The target is UPF0342 protein NT01CX_2274 from Clostridium.

Target sequence: MNIYDKVHELANELKECEEVKNFKKYKKAVEAKESSKKMVEDFRKVQLQAYSEQMEKGAASQETMEKLENIGKIISMDLDVSNYMQAEVKFGVLWEDIIKILGKAVDDDFVDHK

Starting minibinder: SRKKMRNFRKMLYYLLNMAGRQAFVIASDDENAEEVAEALADFLEEVLEKAADVEESGDAEKMSEFLKSVLEQAEEIIEKLEQ

The two are predicted to dock like this:
Amino acid sequence: MNIYDKVHELANELKECEEVKNFKKYKKAVEAKESSKKMVEDFRKVQLQAYSEQMEKGAASQETMEKLENIGKIISMDLDVSNYMQAEVKFGVLWEDIIKILGKAVDDDFVDHK
Amino acid sequence: SRKKMRNFRKMLYYLLNMAGRQAFVIASDDENAEEVAEALADFLEEVLEKAADVEESGDAEKMSEFLKSVLEQAEEIIEKLEQ
């Protein structure tokens, strides 16, 4: 069995795993409602703004933190968005674990650079 | 500083992998997986080329603006590919 057969097997397993299935399901639910879609987009922008302020100034501003708190409350009341965010986190963890395994296979230093 | 550059690389890595995960899902359900792969490759090439200049500048504000533009570009490409 060659490396490409193994890669195809991994891709097929990824398509069928719960992390990806849940991500697809909740992504579709969020995208079907413009308000939910907007909410996800706004959350990402404010998250990035907080990160940017932390990088530039050492801390996120009170205004940005208040925006994050307000969006977080709204998200908690929208089950589709809440489920999507959880699914994205779980899929992200799986994705990063795969990258780490592959990185270790080709370069031991890859994992310890952080 | 080294801390600012490490933080920039980590957030850029996050945004690019977020786009990659979205593209993977679109390609898995879309009969035009080749189109998705090309769009992702073009996006990655453009972002990584510009990232080198931004990182060399050492300017935290430029880094912040670049990361915001990367997020916007990722959202635009994903929306286009889902049509």
């Amino acid at each position: 069995m060659n490396i490409y057969d193994k890669v195809h097997e991994l891709a097929n397993e990824l398509k069928e795993c719960e992390e990806v299935k849940n991500f697809k399901k909740y992504k579709k639910a969020v995208e079907a409602k413009e308000s939910s879609k907007k909410m996800v987009e706004d959350f990402r922008k404010v998250q990035l703004q907080a990160y940017s302020e932390q990088m530039e100034k050492g801390a996120a501003s009170q205004e940005t933190m208040e925006k994050l708190e307000n969006i977080g409350k709204i998200i908690s009341m929208d089950l589709d968005v809440s489920n999507y965010m959880q699914a994205e986190v779980k899929f992200g963890v799986l994705w990063e674990d795969i990258i780490k395994i592959l990185g270790k296979a080709v370069d031991d230093d890859f994992v310890d650079h952080k | 500083s080294r801390k600012k550059m490490r933080n920039f690389r980590k957030m850029l890595y996050y945004l690019l992998n977020m786009a990659g995960r979205q593209a993977f899902v679109i390609a898995s359900d879309d009969e035009n997986a080749e189109e998705v792969a090309e769009a992702l490759a073009d996006f990655l090439e453009e972002v990584l080329e510009k990232a080198a200049d931004v990182e060399e500048s050492g300017d935290a504000e430029k880094m912040s603006e670049f990361l915001k533009s990367v997020l916007e570009q990722a959202e635009e490409i994903i929306e286009k590919l889902e049509q």

Every structure and binding outcome here is a computed prediction, with no laboratory measurement behind it.

## Variant 1

We begin with Y13N+E82K. Binder Tyr13 hydrogen-bonds to target Glu96, while binder Glu82 pairs with target Lys27 and lies near target Glu31.

The variant scores below the starting design, which remains the parent, our best so far. Asn13 has no steady contact, and Lys82 pairs with target Glu31 but approaches target Lys37. Either the lost aromatic contact or the charge reversal could be responsible.

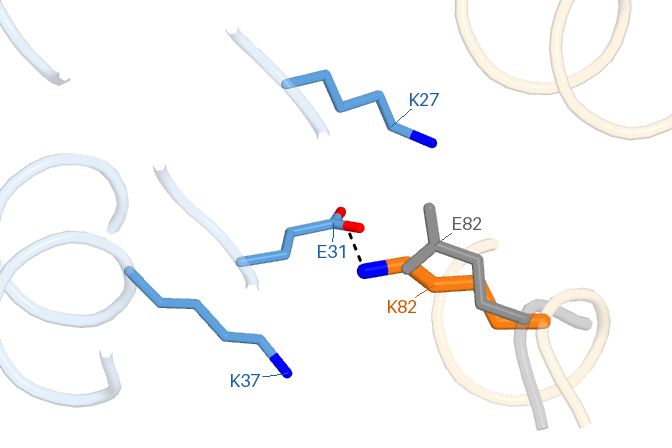
E82K near target Lys27, Glu31 and Lys37, with the old side chain gray, the new one orange and target residues blue. Each close-up shows one of several predicted models, with close polar atoms joined by dashes; the discussion ignores those that don't recur across predictions.

## Variant 2

Next comes M11H+N17Y+F24P+D29S. In that order, the old residues touch the target at Leu48 and Tyr51; Trp95; Leu14, Phe91 and Trp95; and Lys24.

Predicted affinity falls sharply, and the binder cannot be placed with confidence. Proline is a plausible culprit, since it removes an aromatic ring and disrupts helices, but it is one of four replacements.

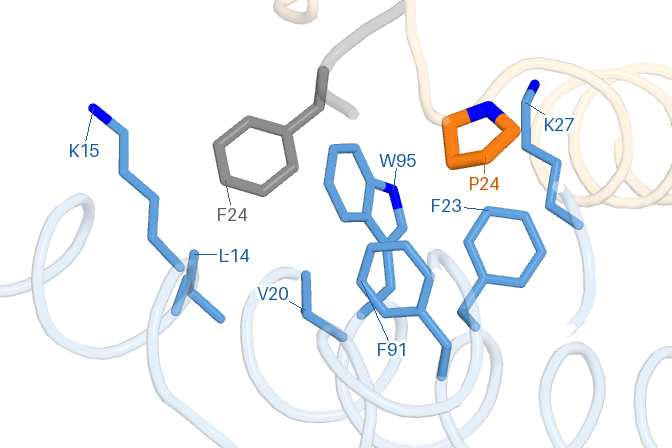
F24P, overlaid on the parent's pose, near target Leu14, Phe91 and Trp95.

## Variant 3

In R21K+A60F, binder Arg21 starts against target Phe91, Gly92 and Trp95, and binder Ala60 against target Glu56.

This is a poorer predicted binder. Lys21 keeps the same neighbors, and Phe60 meets target Met55. Losses elsewhere, including binder Phe24's contact with target Phe91, suggest a slightly shifted fit.

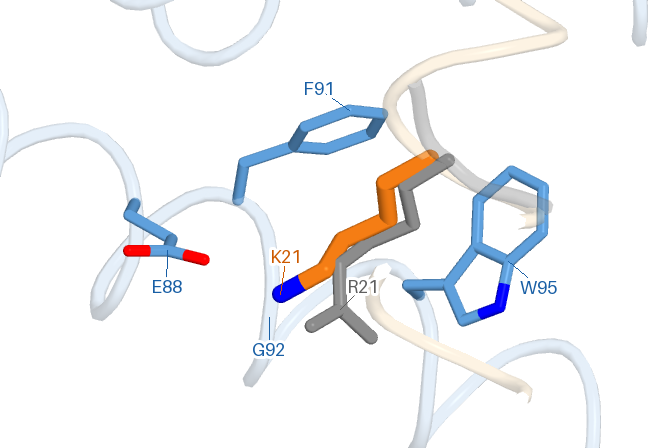
R21K beside target Phe91, Gly92 and Trp95.

## Variant 4

Now consider N7L+M11V+M18R+E82K. Binder Asn7 and Met11 both touch target Tyr51, with Met11 also reaching target Leu48. Binder Met18 grazes target Arg44 and Glu88, and binder Glu82 pairs with target Lys27.

Predicted affinity rises, and all four replacements enter the new parent. Leu7 spreads across target Tyr51, Gln54 and Met55, while Val11 keeps Tyr51. Arg18 rests against target Arg44 despite their like charges, and Lys82 pairs with target Glu31. Broader nonpolar packing may help, though no replacement is isolated.

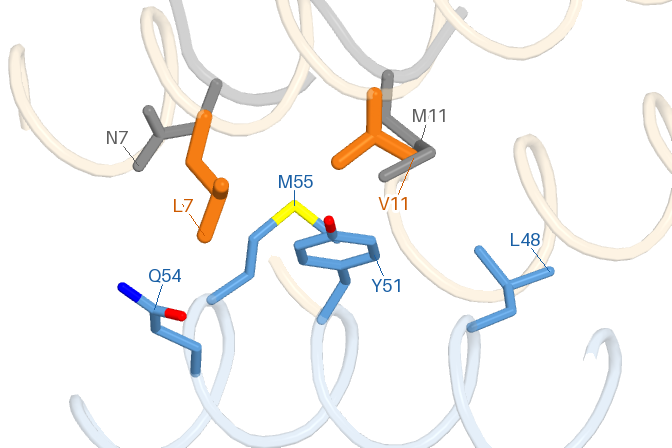
N7L+M11V among target Leu48, Tyr51, Gln54 and Met55.

## Variant 5

L7Y+R21Q changes binder Leu7, on target Tyr51, Gln54 and Met55, and binder Arg21, on target Phe91, Gly92 and Trp95.

The pair is computed to be strongly unfavorable. Tyr7 keeps its neighbors, but Gln21 loses target Gly92, and binder Asn17 loses its hydrogen bond to target Trp95. A shorter polar side chain may cover this patch poorly.

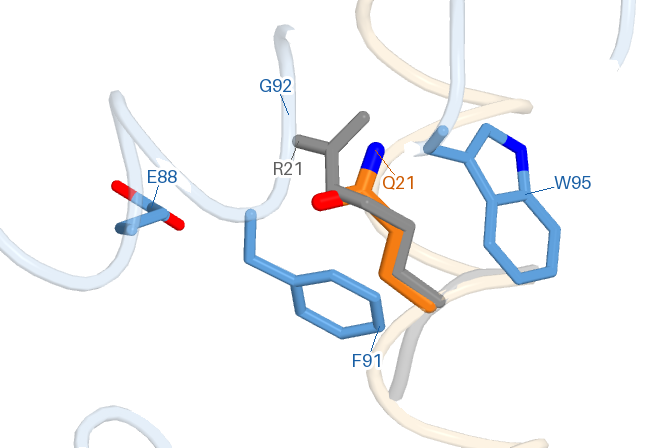
R21Q beside target Phe91, Gly92 and Trp95.

## Variant 6

With K10Y+N17Y+R18L+R21Y, we replace binder Lys10, which has no steady partner, binder Asn17 and Arg21, both on target Trp95, and binder Arg18, on target Arg44.

The variant is far inferior by the score and yields no reliable binding arrangement. Tyrosines at 17 and 21 might crowd target Trp95, but that is conjecture.

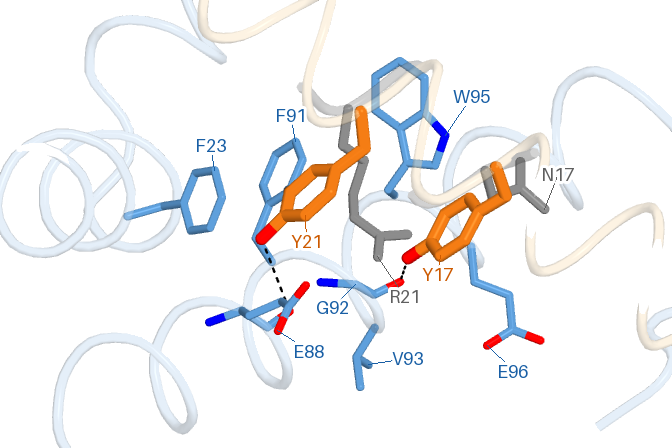
R21Y+N17Y near target Phe91, Gly92, Trp95 and Glu96.

## Variant 7

Y14S+S28M alters two hydrogen-bonding residues. Binder Tyr14 bonds to target Arg44, and binder Ser28 bonds to target Lys24 while touching Lys15.

We get a better predicted binder, and it becomes the parent. Ser14 makes no lasting contact, while Met28 lies across target Lys15, Val20 and Lys24. Methionine plausibly suits the valine and the lysines' hydrocarbon stems. Binder Arg21 also gains a salt bridge to target Glu88, so either replacement could contribute.

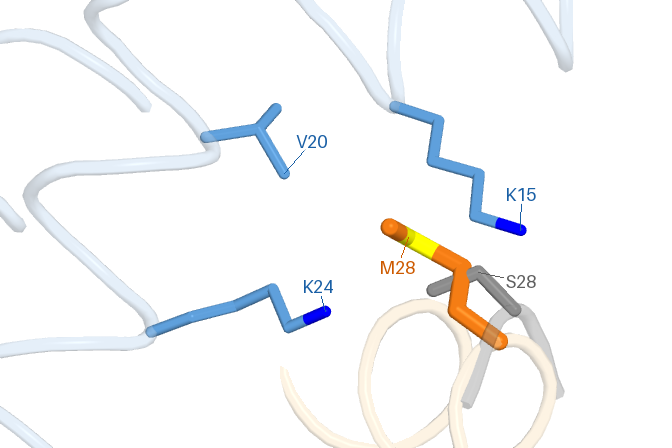
S28M among target Lys15, Val20 and Lys24.

## Variant 8

L7Y+L67H+K68W+L71F revisits binder Leu7, beside target Tyr51, and changes three helix 3 residues that touch target Leu48. Binder Lys68 also hydrogen-bonds to target Gln49.

The variant scores level with the parent, which we keep. Tyr7 retains its contacts and His67 loses target Leu48. Trp68 hydrogen-bonds to target Ser52, and Phe71 adds target Arg44. Gains and losses may cancel. Tyr7's tolerance here points toward Gln21 as the problem in variant 5.

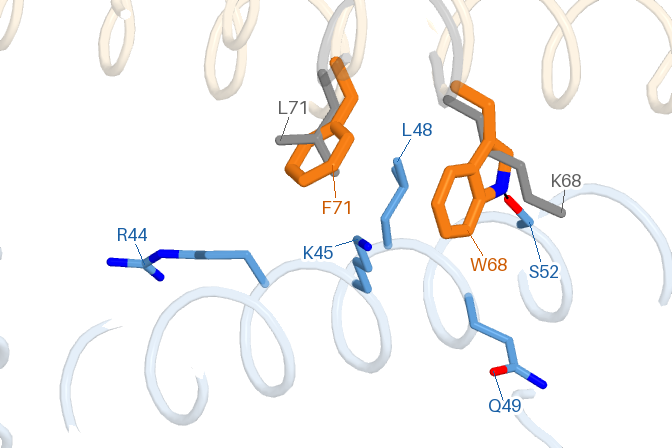
K68W+L71F along target Arg44, Lys45, Leu48, Gln49 and Ser52.

## Variant 9

In F8W+D29W, the outgoing residues are binder Phe8, on target Met55, and binder Asp29, salt-bridged to target Lys24.

Predicted affinity falls steeply. Trp8 keeps target Met55, and Trp29 covers target Lys15, Val20 and Lys24 without a salt bridge. Binder Leu7, Met28 and Met63 each lose a contact, suggesting that the large rings displace their neighbors.

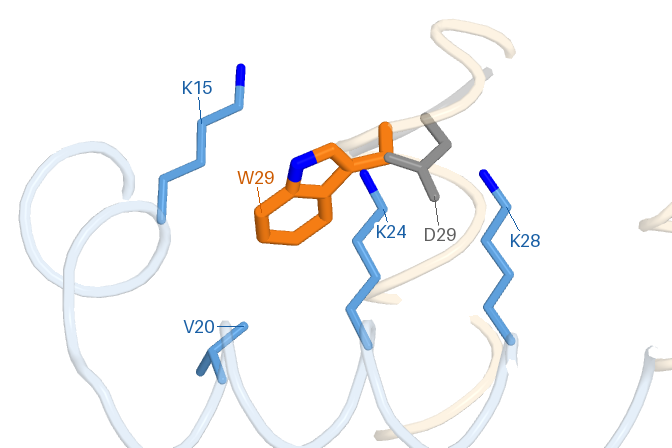
D29W near target Lys15, Val20 and Lys24.

## Variant 10

Take R21G+E61L. Binder Arg21 pairs with target Glu88 and covers Phe91, Gly92 and Trp95, whereas binder Glu61 only brushes target Glu56.

This scores far below the parent. Leu61 stays peripheral, and Gly21 hardly reaches the target's aromatic rings. Glycine probably leaves a gap and may also loosen the helix.

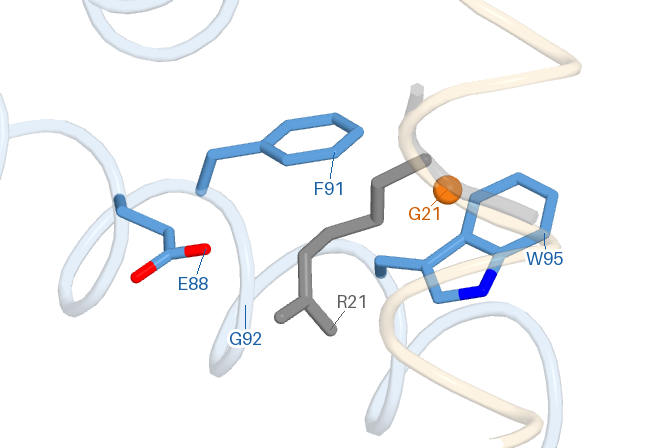
R21G beside target Glu88, Phe91, Gly92 and Trp95.

## Variant 11

Q22E+L71Y replaces binder Gln22, which touches target Lys27 and hydrogen-bonds to Tyr84, and binder Leu71, on target Lys45 and Leu48.

Predicted affinity holds steady, so the parent stays. Glu22 exchanges the hydrogen bond for a salt bridge to target Lys27, and Tyr71 adds target Arg44. Both sites appear to accept alternatives.

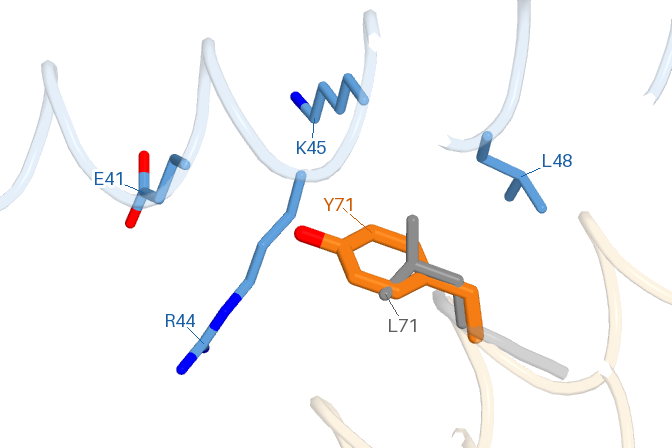
L71Y beside target Arg44, Lys45 and Leu48.

## Variant 12

R21I+L71M returns to binder Arg21, with its target Glu88 salt bridge and aromatic neighbors, and binder Leu71, on target Lys45 and Leu48.

The combination is computed to be neutral and is not retained. Ile21 loses the salt bridge but covers target Phe23, Phe91, Gly92 and Trp95, while Met71 adds target Arg44. Nonpolar coverage at 21 may therefore substitute for charge.

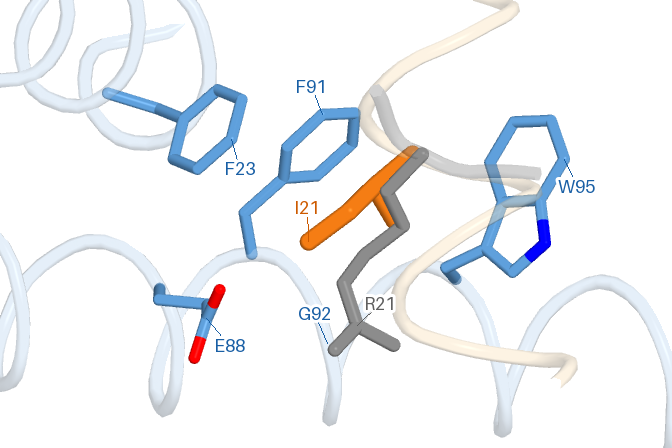
R21I among target Phe23, Phe91, Gly92 and Trp95.

## Variant 13

In D29E+E75F, binder Asp29 begins paired with target Lys24, and binder Glu75 skims target Lys45.

The score is essentially unchanged, as is the parent. Glu29 touches target Lys24 without the salt bridge, and Phe75 meets target Glu41 and Lys45. So losing that bridge may not alone explain variant 9.

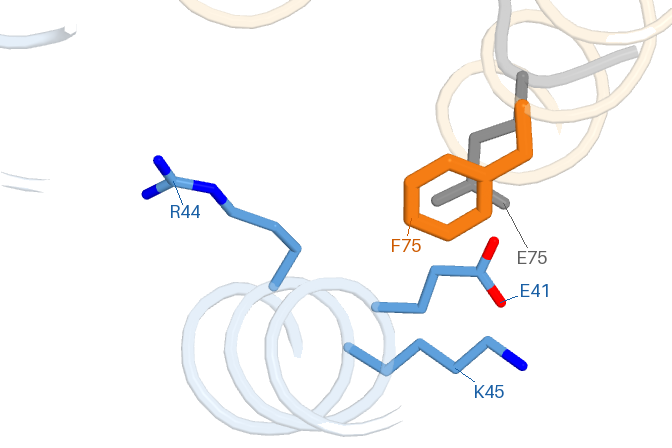
E75F near target Glu41 and Lys45.

## Variant 14

Now we try Q22E+M28Q+E61K+K82E. The old residues, in order, meet the target at Lys27 and Tyr84; Lys15, Val20 and Lys24; Glu56, faintly; and Glu31.

This is a comparable predicted binder, and the parent stands. Glu22 and Glu82 both pair with target Lys27, and Lys61 remains marginal. Gln28 loses target Val20 but hydrogen-bonds to target Lys24. Methionine thus seems dispensable, at least in this combination.

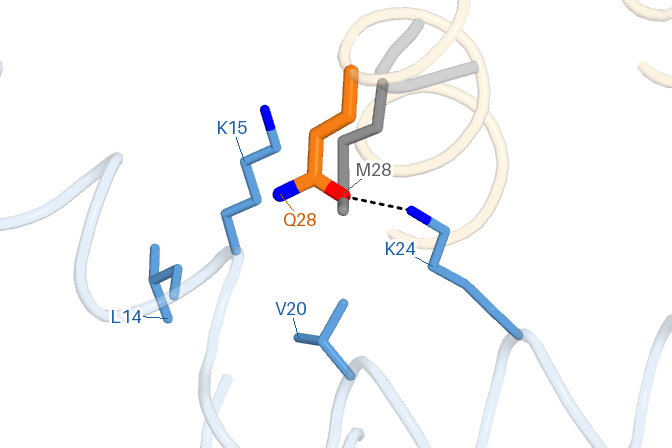
M28Q near target Lys15, Val20 and Lys24.

## Variant 15

R18V+V25A shortens binder Arg18, which touches target Arg44 and now pairs with Glu88, and binder Val25, on target Phe23 and Lys24.

The result is a much poorer predicted binder. Val18 scarcely reaches target Glu88, and Ala25 keeps only target Phe23. Lost charge pairing and thinner packing could both matter.

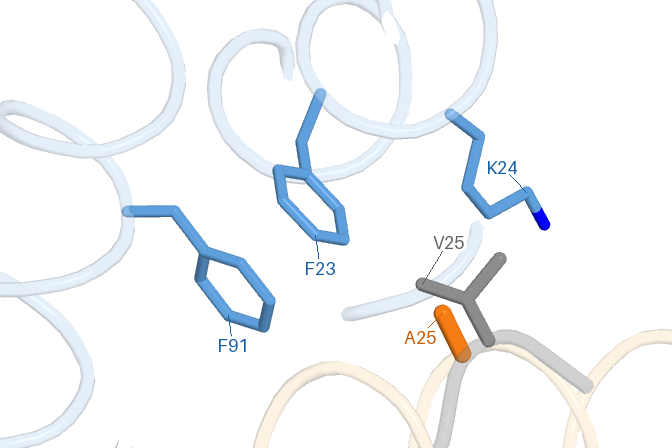
V25A beside target Phe23 and Lys24.

## Variant 16

V11M+S14Y restores two starting residues. Binder Val11 touches target Tyr51, and binder Ser14 has no steady partner.

By the score, the variant is inferior. Met11 regains target Leu48, and Tyr14 just brushes target Gln47. However, binder Phe8, Arg21 and Phe24 lose contacts with target Met55, Glu88 and Phe91, respectively. Extra bulk may shift helix 1.

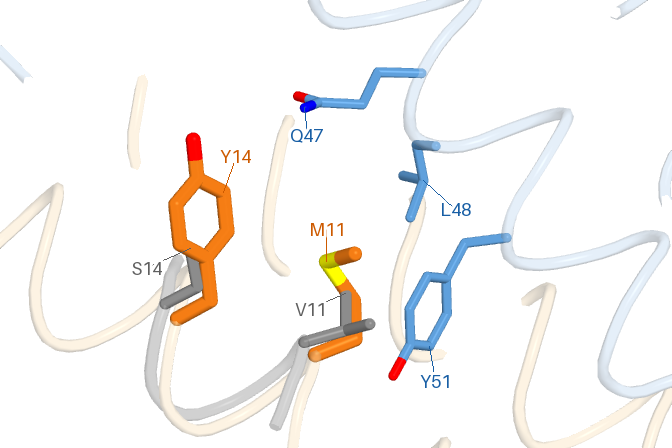
V11M+S14Y near target Gln47, Leu48 and Tyr51.

## Variant 17

G20H+A60V enlarges binder Gly20, barely reaching target Trp95, and binder Ala60, on target Met55 and Glu56.

Predicted affinity hardly moves, and we keep the parent. Val60 has the same neighbors. His20 meets target Trp95, but binder Asn17 loses its hydrogen bond there, perhaps offsetting the gain.

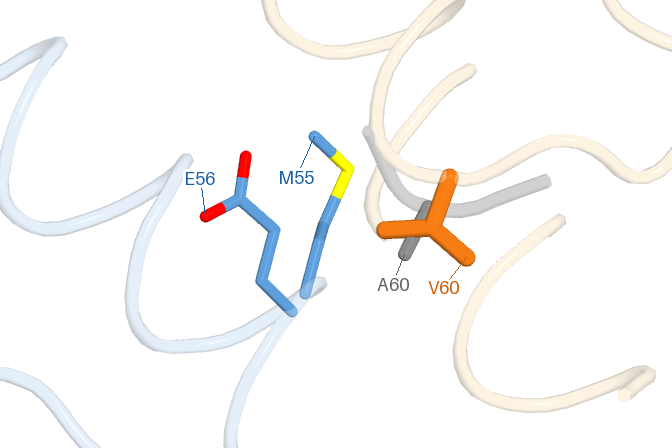
A60V beside target Met55 and Glu56.

## Variant 18

Consider L7N+V11M+Q22E+A60D. Binder Leu7 and Val11 share target Tyr51, binder Gln22 touches target Lys27 and Tyr84, and binder Ala60 meets target Met55 and Glu56.

The set is computed to be very unfavorable. Asn7 loses target Gln54 and Met55, Met11 adds target Leu48, and Asp60 puts an acid beside target Glu56. Glu22 pairs with target Lys27, as in two neutral variants, so suspicion falls on the other three replacements.

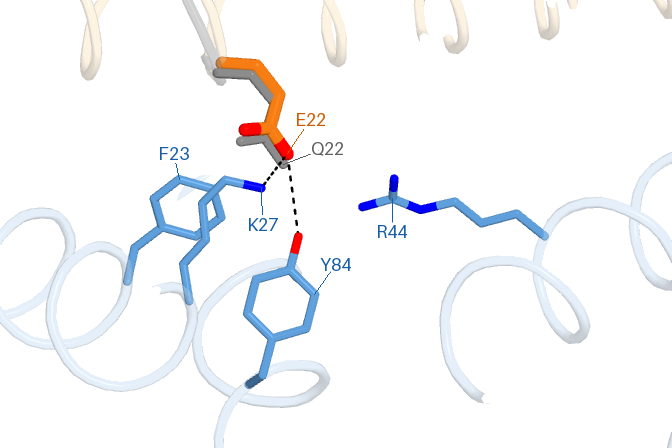
Q22E near target Lys27 and Tyr84.

## Variant 19

V11F+N17Y replaces binder Val11, on target Tyr51, and binder Asn17, hydrogen-bonded to target Trp95.

The variant scores below the parent. Phe11 adds target Met55, but binder Leu7 loses target Tyr51, possibly through crowding. Tyr17 covers target Trp95, Glu96 and Ile99 without the hydrogen bond. Neutral variants also lose that bond, so its loss is an incomplete explanation.

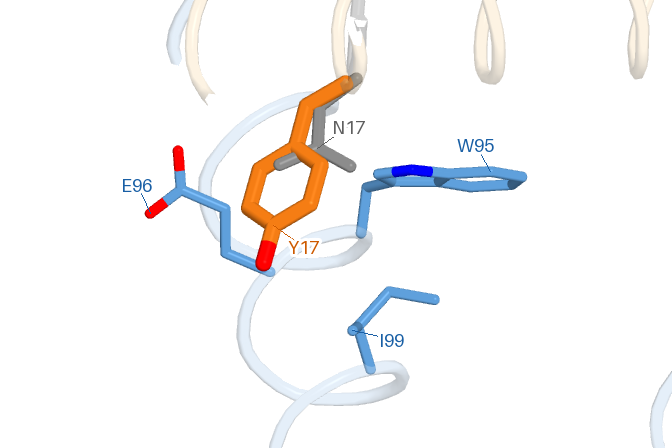
N17Y beside target Trp95, Glu96 and Ile99.

## What the predictions favor

The best design is variant 7, carrying N7L+M11V+Y14S+M18R+S28M+E82K. It scores above the start, and its interface is predicted with confidence.

Final sequence: SRKKMRLFRKVLYSLLNRAGRQAFVIAMDDENAEEVAEALADFLEEVLEKAADVEESGDAEKMSEFLKSVLEQAEEIIEKLKQ

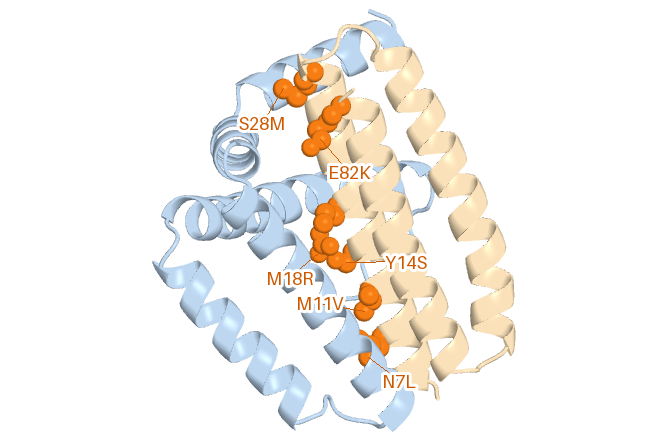
The final complex, with the target pale blue, the binder pale orange and side chains that differ from the start as orange spheres.

The predictions favor covering two nonpolar regions, though the credit given to individual residues is inferred from combined replacements. Around target Phe23, Phe91 and Trp95, the binder does best with arginine or isoleucine at 21, supported by Asn17, Phe24 and Val25. Around target Leu48, Tyr51 and Met55, the favored binder residues are leucine or tyrosine at 7, Phe8, a compact Val11 and a small nonpolar residue at 60, with Met63 and Leu67 alongside.

Elsewhere, the predictions favor a small binder residue at 14, arginine at 18 for target Glu88, and methionine or glutamine at 28 against the target's lysine stems. Binder positions 22, 68, 71, 75 and 82 appear more forgiving.

They argue against glycine or glutamine at binder position 21, proline at 24, shrinking 18 and 25 together, an acid at 60, and larger aromatic rings at 8, 11, 17 or 29. Against this target, an added contact seems to help only when the surrounding fit survives.